The target is a bacterial thioredoxin, a small protein that reduces disulfide bonds in other proteins. Its binding site spans helices, strands and the adjoining loops, and combines a hydrophobic patch with charged side chains.

Target sequence: MSNEKIININMENFETEILSYNGAVMVDFWADWCGPCKSLAPTIDQIALELGNDMKVCKINVDENQSLAQQFRVMSIPTVVFFKNGEAVNRFVGVREKSEYLDTMKNL

The binder is an antibody Fv with a heavy chain (HC) and a light chain (LC).

Starting design: VH: QVQLVQSGAEVKKPGASVKVSCKAFGYTFTTSRIHWVRQAPGQGLEWVGWINLHLGRTRYAQKFQGRVTMTRDTSISTAYMELSRLRSDDTAVYYCARNSILLPGYVLDYWGQGTMVTVSS VL: DIQMTQSPSSVSASVGDRVTIACQASQSIGSFLNWYQQRPGKAPQLLIYKASTLESGVPSRFSGSGSGTDFTLTINSLQPEDFATYYCQQGVSTPVTFGGGTKLEIK

Computed backbone of the complex, before any changes:
């Protein structure tokens, strides 16, 4: 199943999809070798389907985007960073319950 | 190696204006806010305001509202602070400081060397 | 506005001492508390952000703790280069506010 609501981020689209977006975004930092990231992935998919089309769910693969991970100061994965109007406003380190992600996005 | 380099010291008379520049090196300029923080001789740190370098949005401390203007020129990676209607109690070192918009909160991780502004008759 | 109260205003200590500096916010700031070191004639430098995270290159003898309204900077085994003024700063809201500073002097 293609989850077209999830946007894969790299240096080419980072500014357009995150910094220039006037609304709520959650950004999931992950890698193929990260077991907890794989455990979180179905939850991220569910969140993307449940959020309104005006709220974004993005993913950044840290192996493919080391410069972005460094700029975000991501020191462990999974890490989810929350943006409002192009600025980071919160972050979760480690796996959280689905409701925590949803409540955070709704209260932005 | 992030670096912020500020313009040189200024001596001004009361009633004049001053414009201080802050040029950024070694990072993507538009992923930050620039904060301006001043320090009167022998005193602590006082926040003046910030500018979001991507959108040009600003926030000023209330005591400077109406006297301060913050701008930027993204083509040369430079932020500016202009303070008008100067008075002697504006004498201070003015610092610019970087705040990444990729981290939550106002964290001032790199500072310019400071610009001394002296207001005397 | 969130007021930041820092204590003591100055402290005299010897090399090797443990020094503790307190910072209180007038309302909860969560963990959005930063610490800066300012050596005489120099710009401030970030030491600790988010209450307890050491900035890259900061010696491990520095540590921060606290959340909510009460925060502490600790310097274990004071070194000669640590004689400076230390500021806390809340980073949660505008206007951004700093503590009044703590001047650390050699005994």
């Amino acid at each position: 199943m293609s989850n077209e609501k999830i946007i894969n981020i790299n240096m080419e689209n980072f500014e357009t999809e995150i910094l220039s977006y006037n609304g709520a975004v959650m950004v999931d930092f992950w890698a193929d070798w990260c077991g907890p990231c794989k455990s979180l992935a179905p939850t991220i998919d569910q969140i993307a389907l449940e959020l309104g089309n005006d709220m974004k769910v993005c993913k950044i693969n840290v192996d493919e985007n080391q410069s972005l991970a460094q700029q975000f100061r991501v020191m462990s994965i999974p890490t989810v960073v929350f943006f409002k109007n192009g600025e980071a406003v919160n972050r979760f380190v480690g796996v959280r319950e689905k409701s925590e992600y949803l409540d955070t996005m709704k209260n932005l | 190696q992030v670096q912020l380099v500020q313009s040189g010291a200024e001596v001004k008379k009361p009633g004049a204006s001053v414009k201080v520049s802050c040029k950024a090196f070694g990072y993507t300029f538009t992923t930050s806010r620039i904060h301006w923080v001043r320090q009167a001789p022998g005193q602590g740190l006082e926040w003046v305001g910030w500018i979001n370098l991507h959108l040009g949005r600003t926030r000023y401390a209330q005591k400077f509202q109406g006297r301060v203007t913050m701008t930027r020129d993204t083509s040369i990676s430079t932020a500016y602070m202009e303070l008008s209607r100067l008075r002697s109690d504006d004498t201070a070192v003015y610092y610019c400081a970087r705040n990444s918009i990729l981290l939550p909160g106002y964290v001032l991780d790199y500072w310019g060397q400071g610009t001394m502004v002296t207001v005397s008759s | 506005d969130i007021q930041m109260t820092q204590s003591p205003s100055s402290v005299s200590a010897s090399v090797g001492d443990r020094v503790t500096i307190a910072c209180q916010a007038s309302q909860s700031i969560g963990s959005f508390l930063n610490w800066y070191q300012q050596r005489p004639g120099k710009a401030p430098q970030l030491l600790i952000y988010k209450a307890s995270t050491l900035e890259s290159g900061v010696p491990s003898r520095f540590s921060g703790s606290g959340s909510g309204t009460d925060f502490t900077l600790t310097i274990n085994s004071l070194q000669p280069e640590d004689f400076a003024t230390y500021y806390c700063q809340q980073g949660v809201s505008t206007p951004v506010t700093f503590g009044g500073g703590t001047k650390l002097e050699i005994k």

On the target, Phe14, Leu19, Phe72 and Phe83 form the hydrophobic patch, while the charged residues include Glu15, Arg73 and Glu87. Binder residues are marked HC or LC throughout, and numbering runs sequentially along each chain. All complexes described here are computer models, so every outcome is a prediction and not a measurement. Each mutant is made from and compared with the current lead, initially the starting design.

## Mutant 1: HC Pro104Trp

What happens when tryptophan replaces HC Pro104 in CDR-H3?

Result: The mutant ranks far worse. The proline lies against the target strand from Ala88 to Arg91, whereas the tryptophan version cannot be placed reliably on the target. Proline is compact and restricts the backbone, so a bulky indole may both crowd the strand and change the loop's shape.

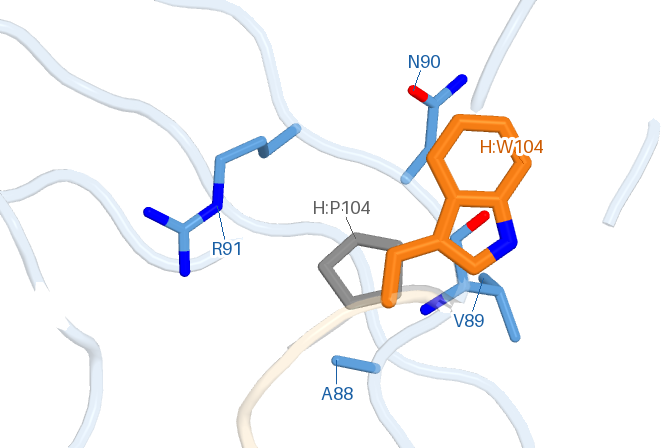
HC Pro104Trp, with the old side chain in gray, the new one in orange, and target Ala88, Val89, Asn90 and Arg91 in blue. Each close-up shows one of several predicted models, with close polar atoms joined by dashes; only those that persist from model to model count as bonds in the text.

## Mutant 2: HC Leu102Phe

How does phenylalanine fare in place of HC Leu102, also in CDR-H3?

Result: It brings a large predicted loss. The leucine nestles among target Phe14, Gln71, Phe72 and Phe83, and its backbone hydrogen-bonds to Arg91. With phenylalanine, no dependable binding arrangement emerges. Both residues are hydrophobic, which suggests that the larger, flat ring is a poor fit for this patch.

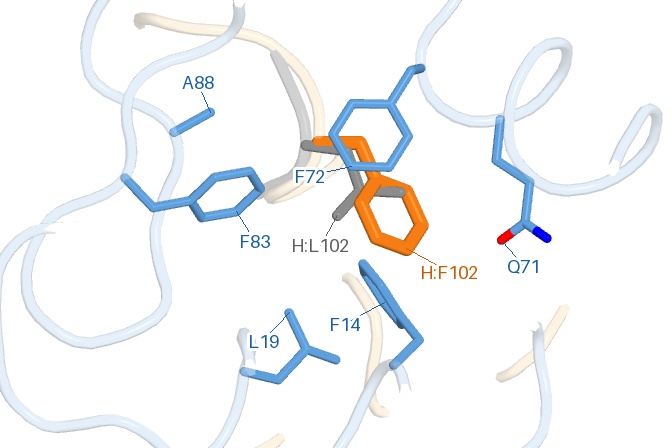
HC Leu102Phe among target Phe14, Leu19, Gln71, Phe72 and Phe83.

## Mutant 3: HC Ile101Ser

What follows from changing HC Ile101 in CDR-H3 to a small, polar serine?

Result: The design ranks far worse. Isoleucine rests against target Glu87 while its backbone hydrogen-bonds to that of Ala88. Serine could in principle keep this bond, yet the mutant's placement is uncertain. The side chain therefore seems to matter, perhaps by holding the two backbones in register.

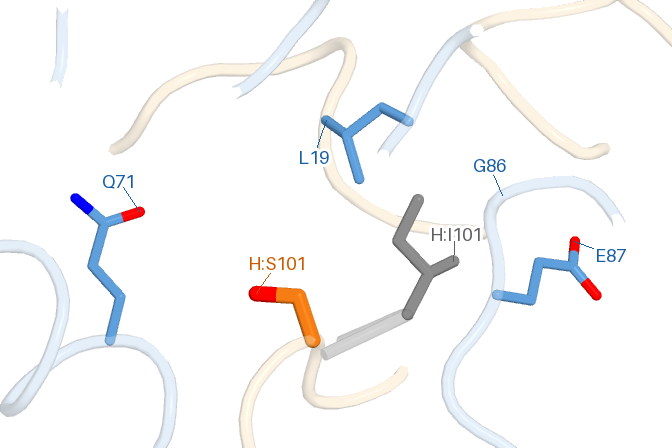
HC Ile101Ser, overlaid on the current lead's pose, near target Leu19, Gln71, Gly86 and Glu87.

## Mutant 4: HC Arg33Tyr

What is the effect of exchanging HC Arg33 in CDR-H1 for tyrosine?

Result: A large loss is predicted. Arginine forms a salt bridge with target Glu87, and the mutant yields no convincing complex. Tyrosine can donate a hydrogen bond but has no positive charge, so the missing charge pair is the likely cause.

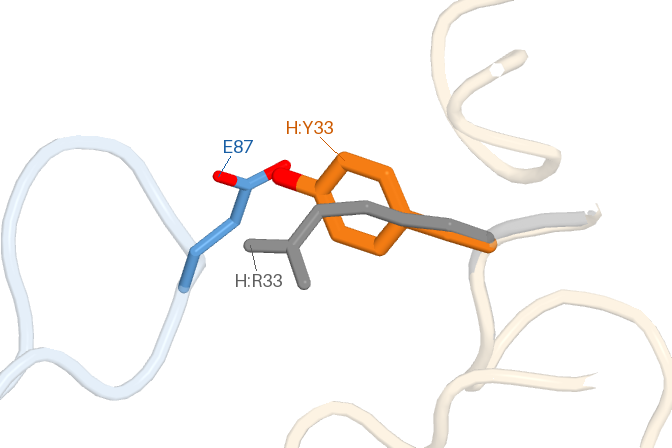
HC Arg33Tyr, overlaid on the current lead's pose, beside target Glu87.

## Mutant 5: HC Leu102Thr

How does the design respond to threonine at HC Leu102?

Result: It ranks far worse. Leucine's packing against target Phe14, Phe72 and Phe83 gives way to a complex too uncertain to interpret. Threonine is shorter and carries a hydroxyl, so it probably underfills the patch and brings a polar group into nonpolar surroundings.

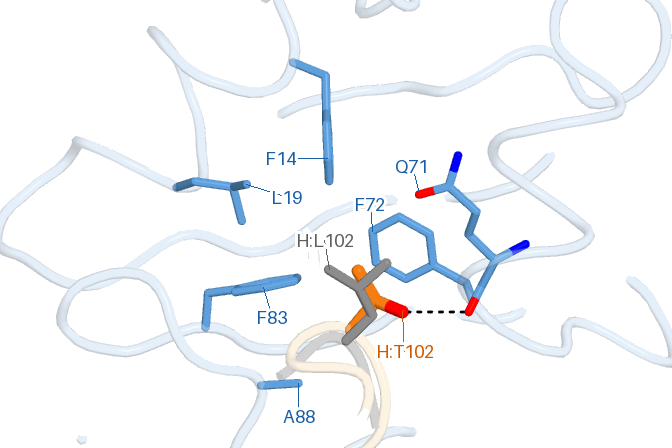
HC Leu102Thr among target Phe14, Leu19, Gln71, Phe72 and Phe83.

## Mutant 6: HC Leu102Lys

What if HC Leu102 becomes a long, flexible lysine?

Result: The predicted loss is large, and the model settles on no clear binding mode. Occupying leucine's place among the target's phenylalanines would probably strip water from lysine's charge, which is costly. Together, the mutations at this position point to a need for both leucine's shape and its nonpolar character.

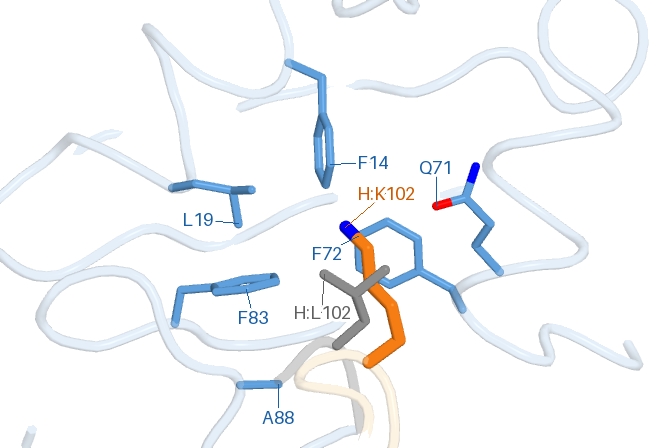
HC Leu102Lys, overlaid on the current lead's pose, among target Phe14, Gln71, Phe72 and Phe83.

## Mutant 7: HC Leu55Ser

What comes of replacing HC Leu55 in CDR-H2 with serine?

Result: The mutant ranks far better and becomes the current lead. Leucine only grazes target Asn85, and serine makes no lasting contact with the target. Elsewhere, HC His54 gains packing against Ser20 and LC Tyr49 gains a hydrogen bond to Arg73, while HC Pro104 loses its contact with Arg91.

The local contacts do not explain so large a predicted gain. One possibility is that a small polar residue suits the edge of the interface and lets the loop settle more favorably.

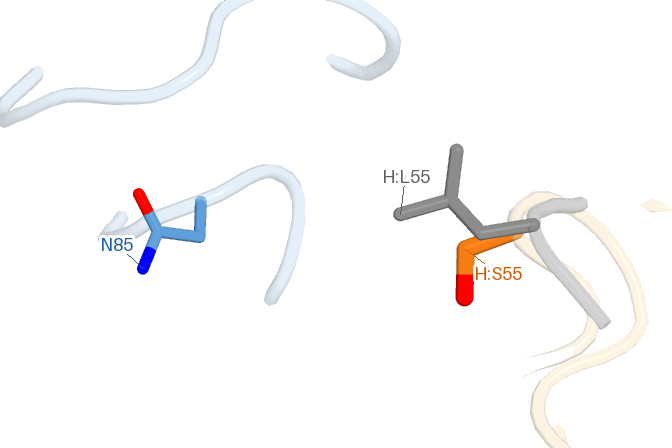
HC Leu55Ser beside target Asn85.

## Mutant 8: HC Ser100Leu

How does leucine compare with HC Ser100 in CDR-H3?

Result: It gives a large predicted loss. Serine just brushes target Gln71, whereas leucine leans on Arg73. HC Thr31 gains packing and a hydrogen bond with Gln71, and HC Pro104 gains contact with Ala88. However, HC His54 no longer packs against Ser20, and LC Tyr49 loses its bond to Arg73. The added bulk may shift the interface in a way that the new contacts cannot repay.

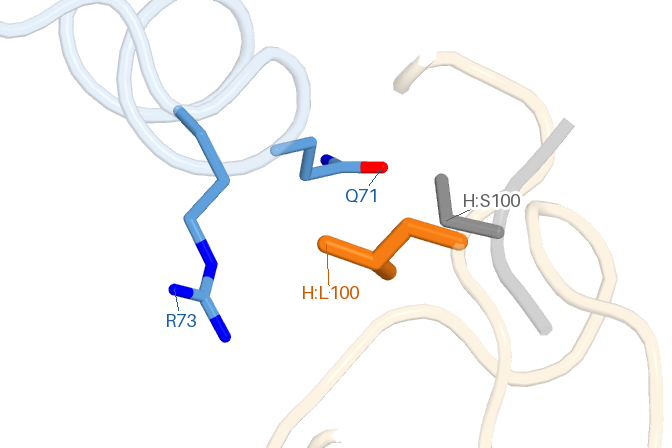
HC Ser100Leu near target Gln71 and Arg73.

## Mutant 9: LC Tyr49Arg

What happens when the framework residue LC Tyr49 becomes arginine?

Result: This mutant ranks far worse. Tyrosine hydrogen-bonds to target Arg73 in the current lead, but with arginine the binder has no well-defined position. Repulsion between the new positive charge and Arg73 is a plausible reason.

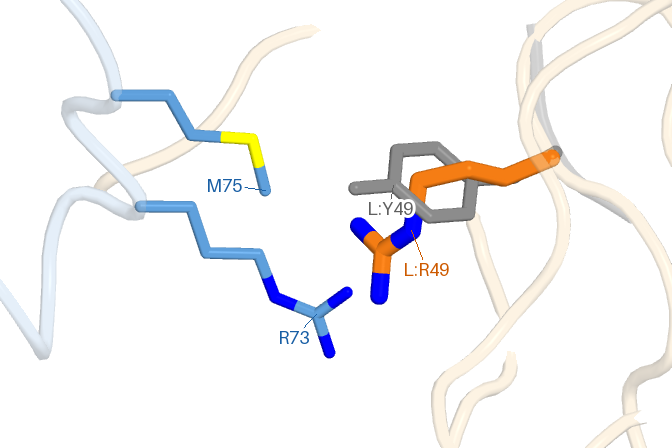
LC Tyr49Arg, overlaid on the current lead's pose, near target Arg73 and Met75.

## Mutant 10: HC Arg33Gly

What does glycine do in place of HC Arg33?

Result: It causes a large predicted loss. The side chain that pairs with target Glu87 is gone, and the modeled complex is unreliable. Glycine cannot crowd the site, so the lost charge is again a likely explanation, possibly along with a looser CDR-H1.

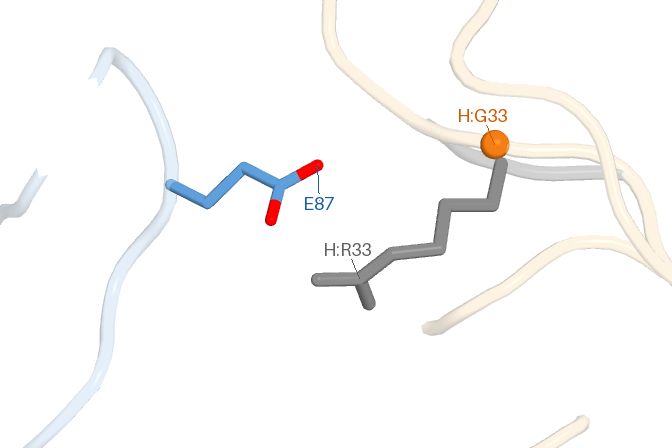
HC Arg33Gly, overlaid on the current lead's pose, beside target Glu87.

## Mutant 11: HC Asp109Glu

Where does the design rank when HC Asp109 in CDR-H3 is lengthened to glutamate?

Result: It ranks about the same, and the current lead keeps aspartate. Either acid forms a salt bridge with target Arg73. In the mutant, the like charge of HC Arg98 is no longer close to Arg73, but the hydrogen bond from LC Tyr49 is also lost. These changes may roughly cancel.

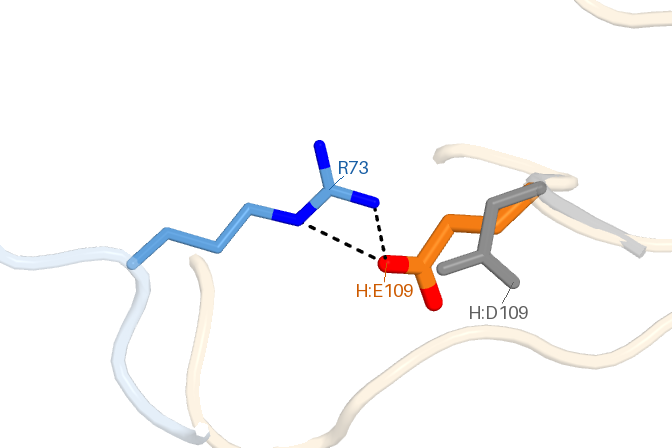
HC Asp109Glu beside target Arg73.

## Mutant 12: HC Leu103Ile

What is the effect of swapping HC Leu103 in CDR-H3 for its isomer, isoleucine?

Result: The swap ranks far worse. Leucine lies against target Arg73, while the isoleucine mutant gives no trustworthy arrangement. Isoleucine branches closer to the backbone, which may distort the loop or spoil that packing even though size and hydrophobicity hardly change.

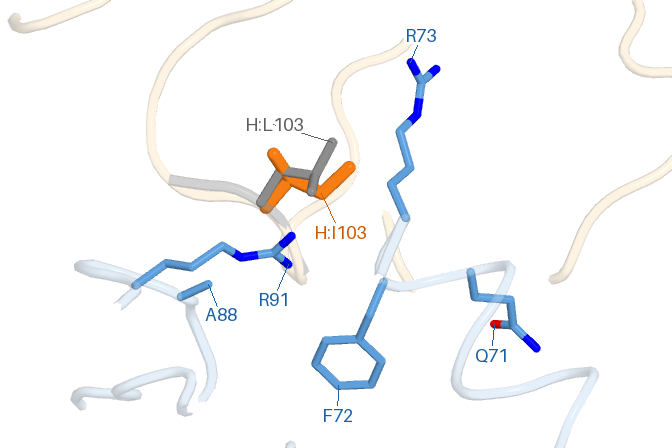
HC Leu103Ile, overlaid on the current lead's pose, near target Gln71, Phe72, Arg73, Ala88 and Arg91.

## Mutant 13: HC Ile101Gly

How does the binder fare with glycine at HC Ile101?

Result: The outcome is a large predicted loss. Glycine has no side chain to replace isoleucine's packing on target Glu87, and the binding geometry becomes uncertain. As with serine, a smaller residue probably gives less support to the backbone pairing with Ala88.

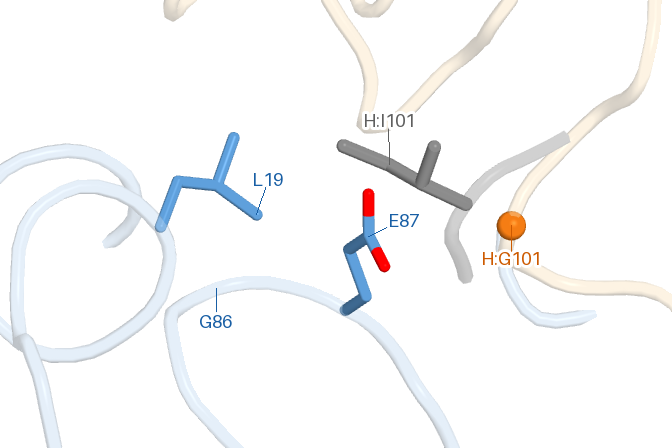
HC Ile101Gly, overlaid on the current lead's pose, near target Leu19, Gly86 and Glu87.

## Mutant 14: HC Ser100Tyr

What if HC Ser100 becomes tyrosine?

Result: The design ranks far worse. Where serine scarcely reaches target Gln71, tyrosine packs against it and hydrogen-bonds to its backbone, and HC Pro104 gains contact with Ala88. LC Tyr49, however, loses its bond to Arg73, as it does with leucine here. Both mutations suggest that a large residue at this position disturbs the surrounding interface, even while making contacts of its own.

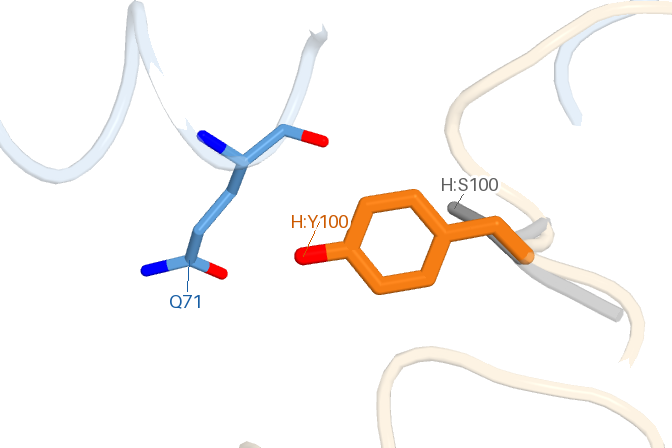
HC Ser100Tyr beside target Gln71.

## Mutant 15: HC Arg33Phe

How does phenylalanine compare with HC Arg33?

Result: A large loss is predicted. The nonpolar ring cannot reproduce arginine's salt bridge to target Glu87, and no credible complex is found. Tyrosine, glycine and phenylalanine span a range of size and polarity but are all uncharged, which strengthens the case that charge matters here.

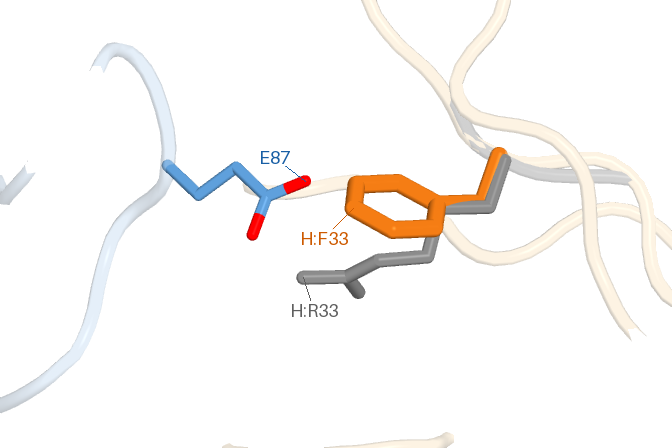
HC Arg33Phe, overlaid on the current lead's pose, beside target Glu87.

## Mutant 16: HC Pro104Ala

What follows when alanine replaces HC Pro104?

Result: The mutant ranks far worse. In the current lead, proline sits against target Val89 and Asn90; with alanine, the binder's placement is in doubt. Since small and large replacements both rank poorly, proline's ring and its restraint on the backbone probably count for more than size alone.

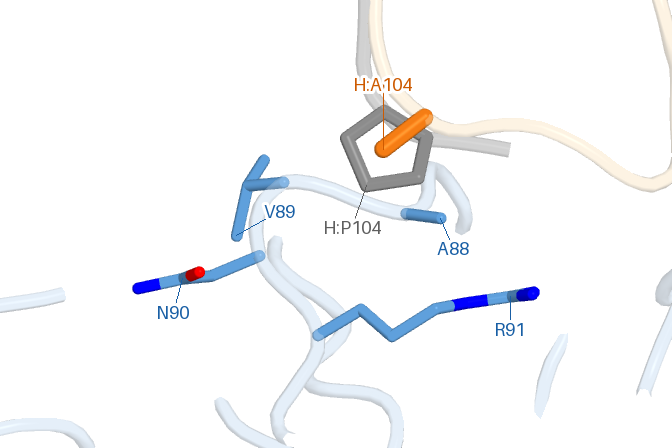
HC Pro104Ala, overlaid on the current lead's pose, along target Ala88, Val89, Asn90 and Arg91.

## Mutant 17: HC Thr31Tyr

What happens when tyrosine replaces HC Thr31 in CDR-H1?

Result: There is a predicted gain, and the mutant becomes the current lead. Threonine only skims target Phe14, Leu19 and Gln71. Tyrosine packs against these residues and Glu15, and also hydrogen-bonds to Glu15, while HC His54 gives up its own packing and hydrogen bond there. The ring appears to cover hydrophobic surface that threonine leaves open, with its hydroxyl suiting the neighboring acid.

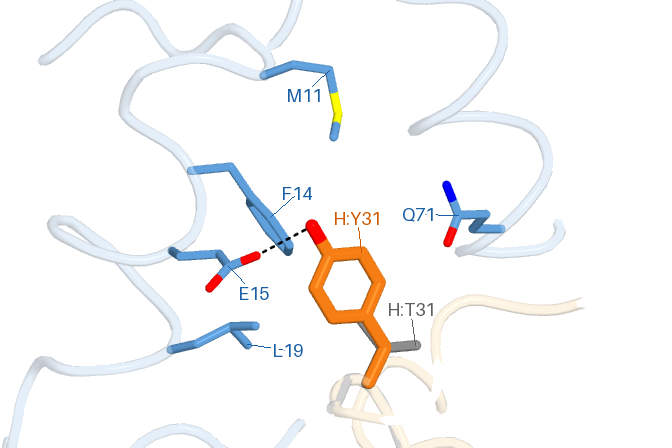
HC Thr31Tyr among target Met11, Phe14, Glu15, Leu19 and Gln71.

## What the target wants from a binder

The best design overall is HC Thr31Tyr/Leu55Ser. It ranks far better than the starting design, and its interface is predicted with confidence.

Final design: VH: QVQLVQSGAEVKKPGASVKVSCKAFGYTFTYSRIHWVRQAPGQGLEWVGWINLHSGRTRYAQKFQGRVTMTRDTSISTAYMELSRLRSDDTAVYYCARNSILLPGYVLDYWGQGTMVTVSS VL: DIQMTQSPSSVSASVGDRVTIACQASQSIGSFLNWYQQRPGKAPQLLIYKASTLESGVPSRFSGSGSGTDFTLTINSLQPEDFATYYCQQGVSTPVTFGGGTKLEIK

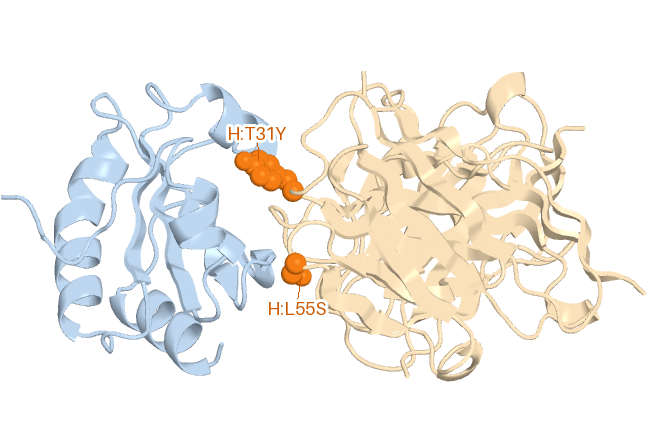
The whole final complex, with the target in pale blue, the binder in pale orange and the HC Thr31Tyr/Leu55Ser side chains as orange spheres.

The predictions favor a closely fitted CDR-H3. HC Leu102 supplies a medium-sized aliphatic side chain to the target's phenylalanines, and HC Leu103 lies against Arg73. HC Ile101 and HC Pro104 hold the loop along the strand from Glu87 to Asn90. Every replacement tested at these positions brings a large predicted loss, even the conservative ones.

Around this core, the models favor complementary charges and hydrogen bonds. Target Glu87 pairs with the positive HC Arg33 and hydrogen-bonds to HC Asn52. Target Arg73 is met by LC Glu55, LC Tyr49 and an acid at HC position 109, where aspartate and glutamate rank alike. Tyrosine is preferred to threonine at HC position 31, and a small serine to the larger residues compared at HC positions 55 and 100.

The predictions argue against removing the charge facing Glu87, adding a positive charge beside Arg73, or putting polar or aromatic residues in place of HC Leu102. They also disfavor extra bulk at HC Ser100, even when it adds contacts.